The target was a bacterial bacteriohemerythrin, with the sequence: MEKFERIYWNPRYTVYDDVIDRQHQKLFAITNKLIDKYESDSEECYDVLSDLVEYLSEHFKTEQVVMMKLRFWAYEKHIKDHQRFIDKIEDFIKKYQNGQVCLTTEILTFLRDWIFSHTTKEDLKFGELLKISRRV

The starting binder was a nanobody (VHH), with the sequence: EVQLQASGGGLVQAGGSLRLSCAASRSIDTTVRSGWYRQAPGKQRELVASILMFGTTKYPDSVKGRFAISRDNAENTVYLQMNSLKPEDTAVYYCNTHFPADGGFWGQGTQVTVSS

The predicted pose of the binder on its target:
Amino acid sequence: MEKFERIYWNPRYTVYDDVIDRQHQKLFAITNKLIDKYESDSEECYDVLSDLVEYLSEHFKTEQVVMMKLRFWAYEKHIKDHQRFIDKIEDFIKKYQNGQVCLTTEILTFLRDWIFSHTTKEDLKFGELLKISRRV
Amino acid sequence: EVQLQASGGGLVQAGGSLRLSCAASRSIDTTVRSGWYRQAPGKQRELVASILMFGTTKYPDSVKGRFAISRDNAENTVYLQMNSLKPEDTAVYYCNTHFPADGGFWGQGTQVTVSS
Repeated sequence: MEKFERIYWNPRYTVYDDVIDRQHQKLFAITNKLIDKYESDSEECYDVLSDLVEYLSEHFKTEQVVMMKLRFWAYEKHIKDHQRFIDKIEDFIKKYQNGQVCLTTEILTFLRDWIFSHTTKEDLKFGELLKISRRV
Repeated sequence: EVQLQASGGGLVQAGGSLRLSCAASRSIDTTVRSGWYRQAPGKQRELVASILMFGTTKYPDSVKGRFAISRDNAENTVYLQMNSLKPEDTAVYYCNTHFPADGGFWGQGTQVTVSS
């Protein structure tokens, strides 16, 4: 029995936008649910993975729209980071459908660590711009 | 942009069958979710079938056992096989497909009318 560390949202991770903060909290929750289903050997983990990828896609669109409107200085880099992550996900999907891979602890670790780092480090850079725009 | 073309609707007698098709303008081999929804006049759109990225299918009780969703990646098409049709299945049917990079897209509706 192997237990994975979960990720938990904390108010210090706020990006000063209620919608994006709620999306980050939801991403953490879905990620933890994925880990729960995987640890219990439940086939439902693949359904949860589908939910996670779908929600991430919508979350990325929300961030990109707001970043574009506020002319965030690292917008292009942020888009490329999103695309690189999506490319890895699409590669996994193709390989799974060809019988070449399955969900593993390495893939779970990658997903969890990427989501945590992206929301708590990369998005925080954007949060300072959002904070200023809210204070008007 | 992804375009989805829904087809296969029509008029059918109760107890009959129809097969709906949703053809995508791009490869669907990386889709995370595809689904069929329906909307009758004056009602909200409701999900009637979904297929997830790894093949799991889901159905509400109202159609379970009668409807079957499938995906053909070689044809870039998602299908809905509808059997044992009832007058209450009369609605406009919409397909939806969600891609990791591009998000969700909707097809135009196709009318299904089931006469008694």

The site was largely helical. On the target, an acidic stretch containing Asp47, Asp51, Glu54 and Glu58 lay beside hydrophobic residues such as Leu49, Val53, Ile86, Phe92 and Ile93. Residues are numbered sequentially along each chain, not by an antibody scheme, and all replacements were in the binder. Every structure and change in binding described here was computed, and none was measured experimentally.

## Round 1: V32K and P100Y

Val32 in CDR1 rested against the target's Val53 and Glu54. Pro100 in CDR3 touched the target's Val53, Ile86 and Glu90, and its backbone hydrogen-bonded to Ser57. Replacing both sharply decreased predicted affinity and left no reliable pose. A charge beside Val53 or a bulky ring could each have been responsible.

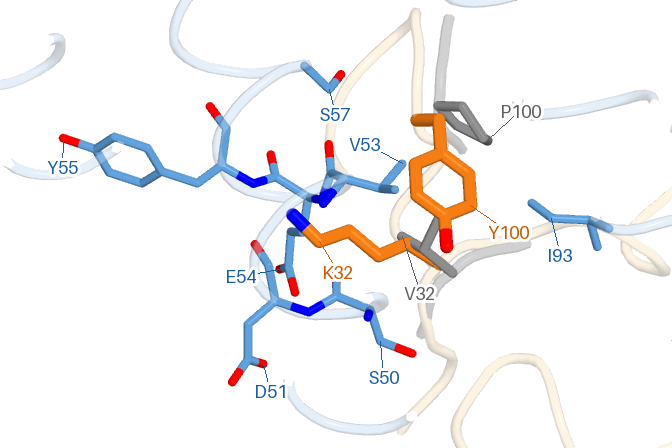
V32K and P100Y laid onto the earlier pose near Val53, Glu54 and Ser57, with old side chains gray, new ones orange and target residues blue. Here and below, any dashes link polar atoms that lie close in one sampled model; the discussion ignores those that don't recur across predictions.

## Round 2: R33L and L52F

Arg33 in CDR1 formed salt bridges with the target's Asp51 and Glu54, while Leu52 in CDR2 lay against Asp47. Predicted binding was much weaker with this pair, and the binder could not be placed with confidence. Leucine cannot form salt bridges, a plausible cause, although the phenylalanine may have contributed.

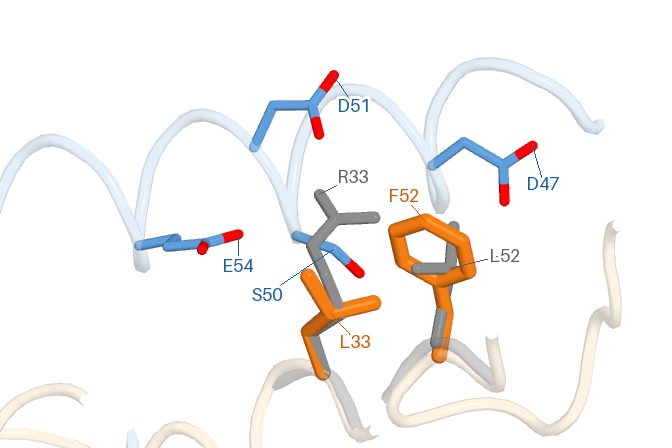
R33L and L52F laid onto the earlier pose beside target Asp47, Asp51 and Glu54.

## Round 3: R33I and G104H

Arg33 was replaced again, together with Gly104 in CDR3, which only grazed the target's Glu58 and Lys61. The combination was computed to be highly unfavorable, with no dependable pose. Like the previous variant, it had lost the positive charge facing two target carboxylates.

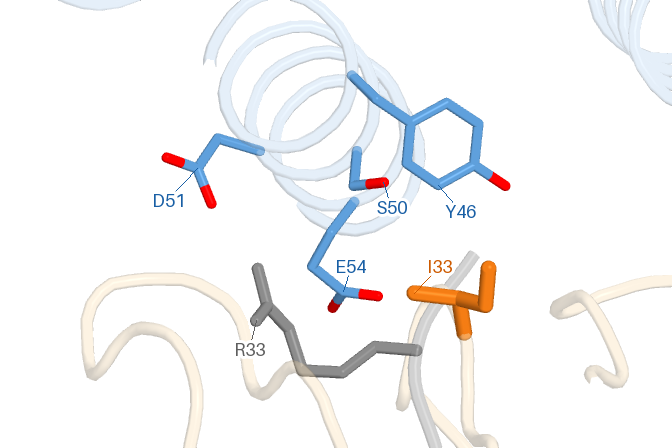
R33I near target Asp51 and Glu54.

## Round 4: F54D

Phe54 in CDR2 sat among the target's Tyr46, Leu49, Phe92 and Tyr96. Aspartate was predicted to weaken binding severely. No trustworthy pose emerged, probably because a small, charged side chain could not stand in for a ring in this hydrophobic pocket.

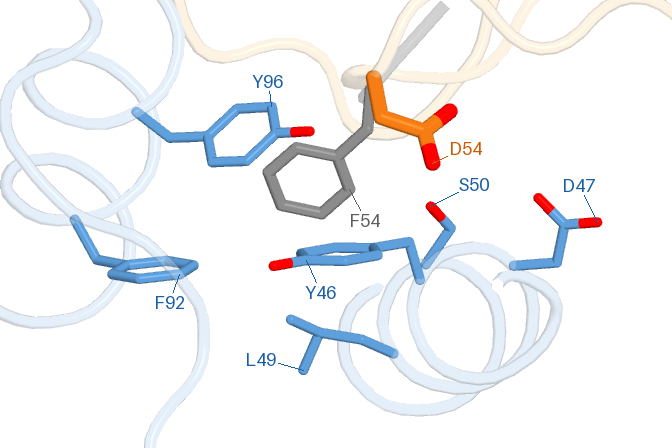
F54D laid onto the earlier pose among target Tyr46, Leu49, Phe92 and Tyr96.

## Round 5: F54R and G103S

The same phenylalanine was replaced along with Gly103 in CDR3, whose backbone hydrogen-bonded to the target's Ser57. Predicted affinity decreased, and the pose was uncertain. The pocket may have disfavored either charge, but the serine's effect could not be separated.

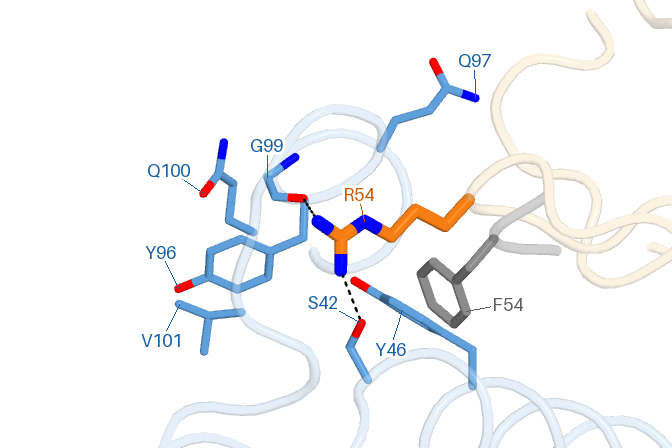
F54R near target Tyr46, Tyr96 and Gln97.

## Round 6: L52W and T56S

In CDR2, Leu52 and Thr56 both touched the target's Asp47, the threonine also through a hydrogen bond. Predicted binding was essentially unchanged, and the starting design remained the current lead. Trp52 leaned on the target's Ser50 and Asp51, whereas Ser56 scarcely reached Asp47, so gains and losses may have canceled.

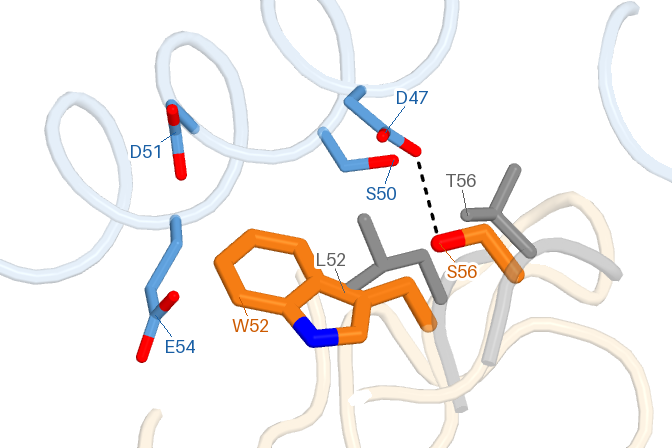
L52W and T56S beside target Asp47, Ser50 and Asp51.

## Round 7: M53Y and G104D

Met53 in CDR2 contacted the target's Ser50, Val53 and Ile93, and Gly104 lay at the margin, near Glu58 and Lys61. Predicted affinity decreased steeply, with no credible pose. A rigid ring may have fitted poorly where flexible methionine had been, or the aspartate may have been repelled by Glu58.

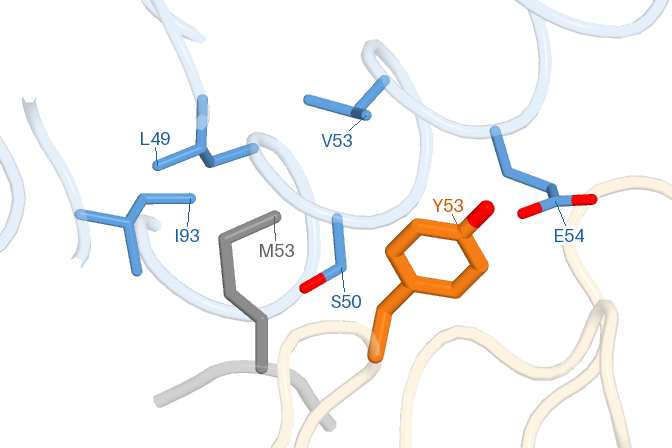
M53Y near target Ser50, Val53 and Ile93.

## Round 8: G103A

Gly103, with its backbone hydrogen bond to the target's Ser57, was now replaced alone. The added methyl group was computed to be unfavorable and left the pose in doubt. Together with round 5, this suggested that the loop needed glycine's small size or backbone freedom.

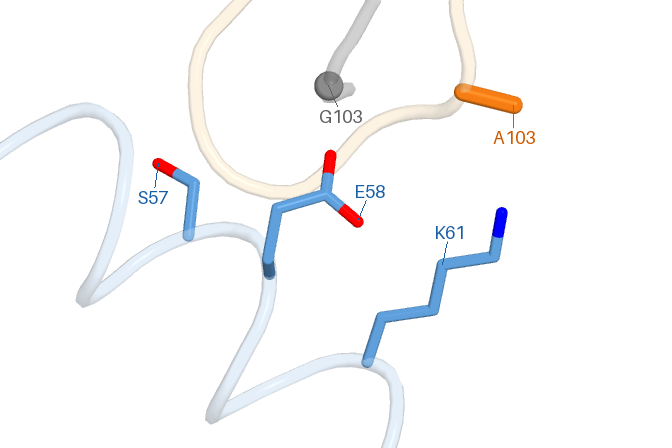
G103A near target Ser57, Glu58 and Lys61.

## Round 9: T30R

Thr30 in CDR1 lay against the target's Glu90 and Lys94. With arginine, predicted binding was weaker and no pose was well defined. Arginine might have paired with Glu90, but its length, or repulsion from Lys94, perhaps counted for more.

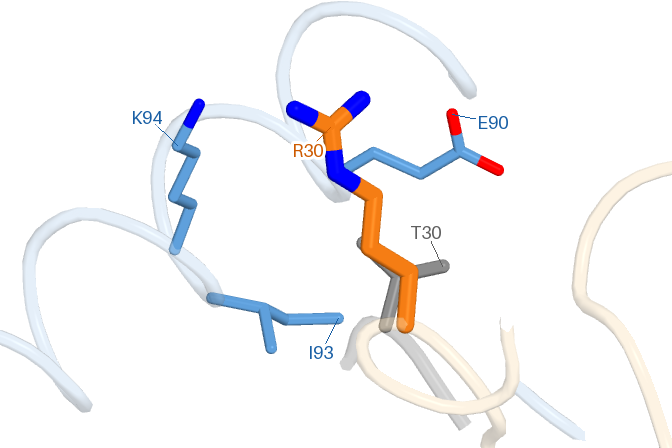
T30R beside target Glu90, Ile93 and Lys94.

## Round 10: P100L

Pro100, which touched the target's Val53, Ile86 and Glu90, was this time replaced alone. Predicted affinity increased, and the variant became the current lead. Leu100 kept the backbone bond to Ser57 and the contacts with Ile86 and Glu90, and exchanged Val53 for Ile89. Its longer aliphatic side chain probably suited the two isoleucines better. Elsewhere, the binder's Leu52 gained contact with the target's Tyr46, while its Asp29 lost a hydrogen bond to Gln97.

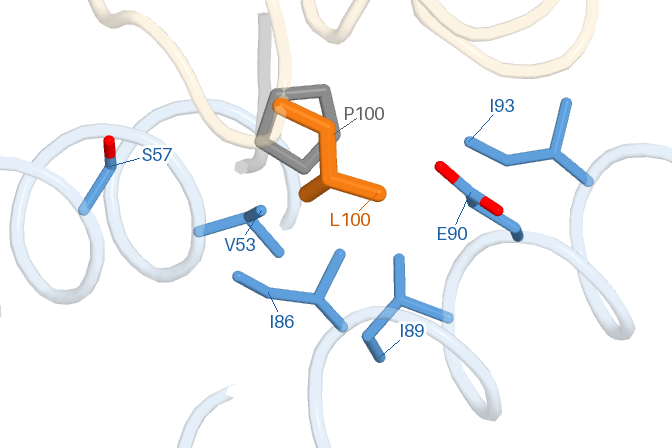
P100L among target Ser57, Ile86, Ile89 and Glu90.

## Round 11: A101G

Ala101 in CDR3 rested on the target's Ile86. Removing its methyl group was predicted to weaken binding relative to the current lead. Gly101 made a backbone hydrogen bond to the target's Ser57 but no longer touched Ile86, and other contacts rearranged. Lost hydrophobic contact and a looser loop were possible causes.

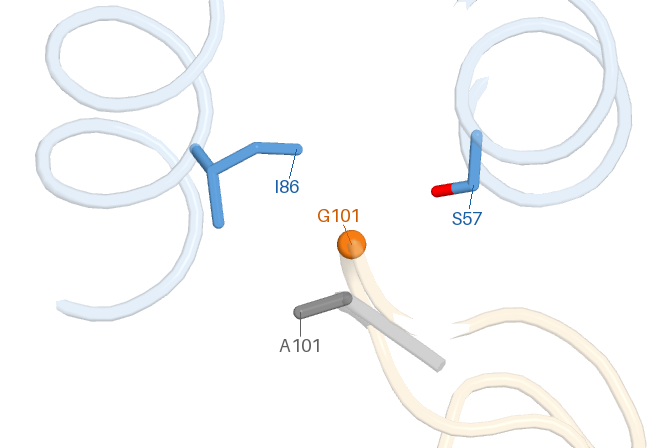
A101G near target Ser57 and Ile86.

## Round 12: R33N and L52I

In the current lead, Arg33 bridged the target's Asp51 and Glu54 and hydrogen-bonded to the backbone of Asp47, while Leu52 touched Tyr46 and Asp47. The double replacement was computed to be strongly unfavorable and gave no reliable pose. Asparagine, though polar, presumably lacked arginine's reach and charge, but the isoleucine's share was unknown.

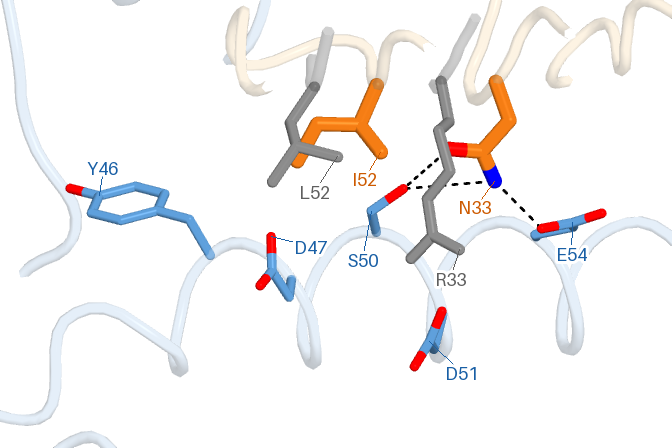
R33N and L52I beside target Tyr46, Asp47, Asp51 and Glu54.

## Round 13: R33L and L100M

This pair replaced the salt-bridging Arg33 and also Leu100, which contacted the target's Ile86, Ile89 and Glu90. Predicted binding was far weaker, and the binder's placement was unresolved. Since every earlier variant lacking Arg33 had behaved similarly, little could be concluded about methionine.

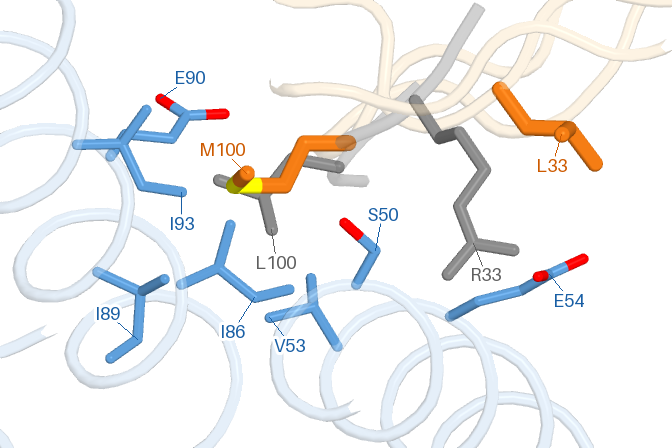
R33L and L100M near target Glu54, Ile86, Ile89 and Glu90.

## Round 14: R33W

Here Arg33, the partner of the target's Asp51 and Glu54, was the only residue changed. Tryptophan greatly decreased predicted affinity, again without a dependable pose. All four substitutes tried here were uncharged, so the lost salt bridges were the simplest common explanation.

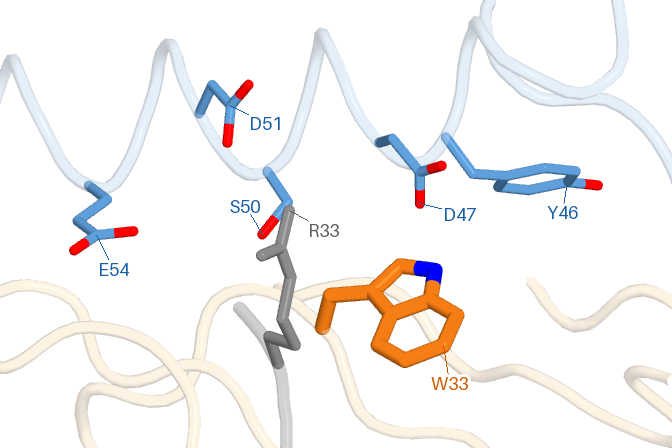
R33W beside target Asp47, Asp51 and Glu54.

## Round 15: V32R

Val32 was nestled against the target's Ser50, Val53 and Glu54. Arginine was predicted to weaken binding drastically, and no convincing pose was found. As with lysine in round 1, a long, charged side chain probably did not fit this close contact, despite the acidic residues nearby.

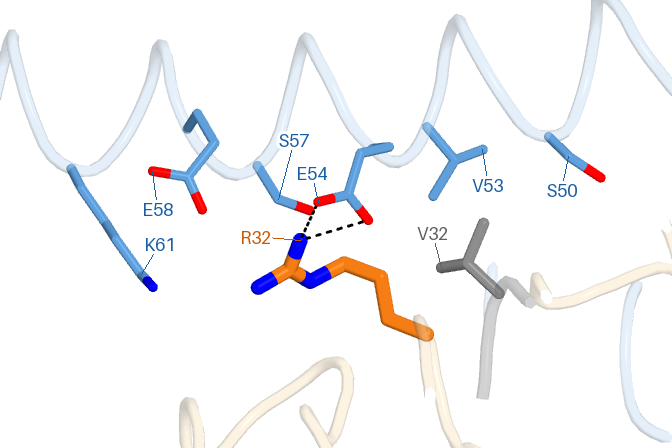
V32R near target Ser50, Val53 and Glu54.

## Round 16: L52H and T56N

In the current lead, Leu52 touched the target's Tyr46 and Asp47, and Thr56 touched Tyr46. Predicted binding was stronger with the two replacements, and both were carried forward. His52 contacted the target's Tyr46 and Leu49 and hydrogen-bonded to Ser50 and the Tyr46 backbone. Asn56 lay against the target's Tyr46 and Gln100, bonding to the latter's backbone, and the binder's Arg33 gained a salt bridge with Asp47. The added polar contacts probably helped, although neither replacement was tested alone.

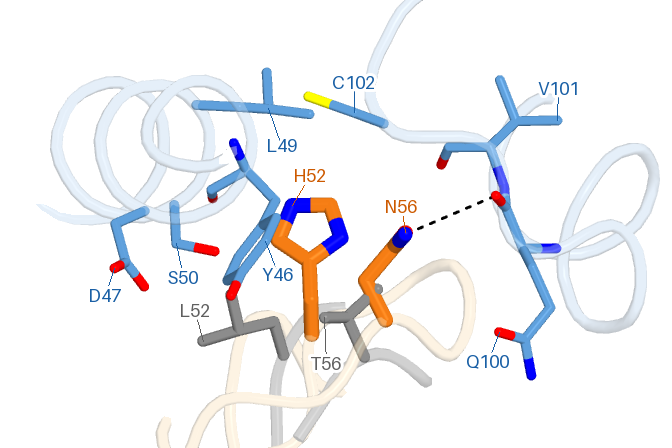
L52H and T56N among target Tyr46, Leu49, Ser50 and Gln100.

## Round 17: H52P and L100F

His52 supplied hydrogen bonds to the target's Tyr46 and Ser50, while Leu100 lay on Ile86, Ile89 and Glu90. Replacing both was computed to be unfavorable. Phe100 reached additional target residues, including Leu56 and Phe85, but Pro52 hardly met Ser50, the pose shifted, and Arg33 lost its bridge to Asp47. The extra hydrophobic contact apparently did not offset the lost polar bonds.

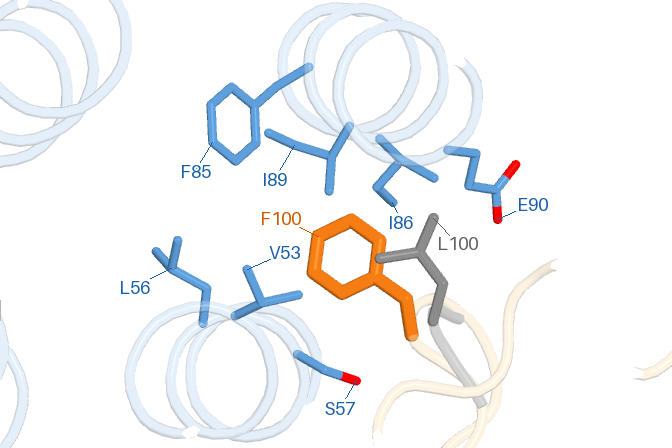
L100F among target Val53, Leu56, Phe85, Ile86 and Ile89.

## Round 18: S50D and H98Y

The binder's Ser50, in CDR2, had no steady target contact, and His98 in CDR3 rested on the target's Glu54. Predicted affinity increased, making this variant the current lead. Tyr98 lay against the target's Glu54 and Ser57 and hydrogen-bonded to Glu58 and the Glu54 backbone. Asp50 sat near the like-charged target Asp47, which lost its salt bridge with Arg33 but gained a hydrogen bond from His52. Tyrosine's longer reach offered the readier explanation, but the two effects were not separated.

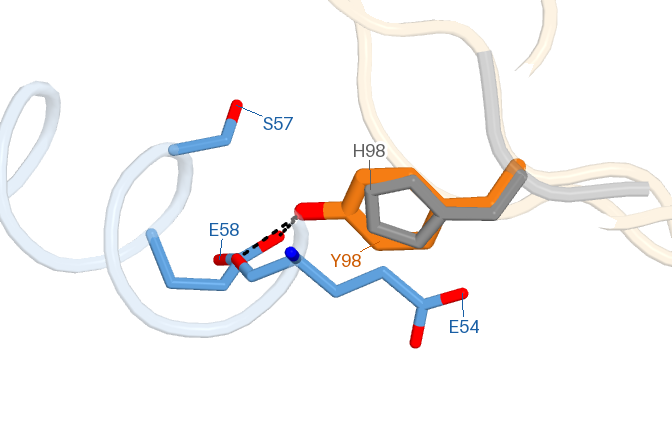
H98Y beside target Glu54, Ser57 and Glu58.

## The final design and the target's preferences

The best design carried S50D, L52H, T56N, H98Y and P100L. It had a confidently modelled interface and far stronger predicted binding than the starting nanobody. Its sequence was: EVQLQASGGGLVQAGGSLRLSCAASRSIDTTVRSGWYRQAPGKQRELVADIHMFGNTKYPDSVKGRFAISRDNAENTVYLQMNSLKPEDTAVYYCNTYFLADGGFWGQGTQVTVSS

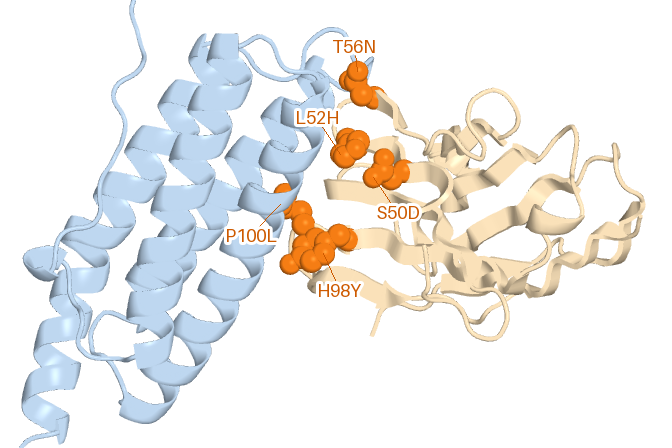
The final complex, with the target pale blue, the binder pale orange and side chains that differ from the start as orange spheres.

The predictions favored a binder that matched both the acidic and the hydrophobic parts of the site. They supported arginine at binder position 33, facing the target's Asp51 and Glu54, and phenylalanine at 54, in the pocket around Leu49, Phe92 and Tyr96. Leucine at 100 suited the target's Ile86 and Ile89, and compact residues were preferred in the binder at Thr30, Val32, Ala101 and Gly103. Hydrogen-bonding side chains at 52, 56 and 98 were favored, though only in paired replacements, and the individual roles of the binder's Asp50 and Met53 remained unresolved. The changes to avoid, by these predictions, were removing the charge at 33, introducing one at 32 or 54, placing arginine at 30, trimming Ala101 and adding a side chain at 103.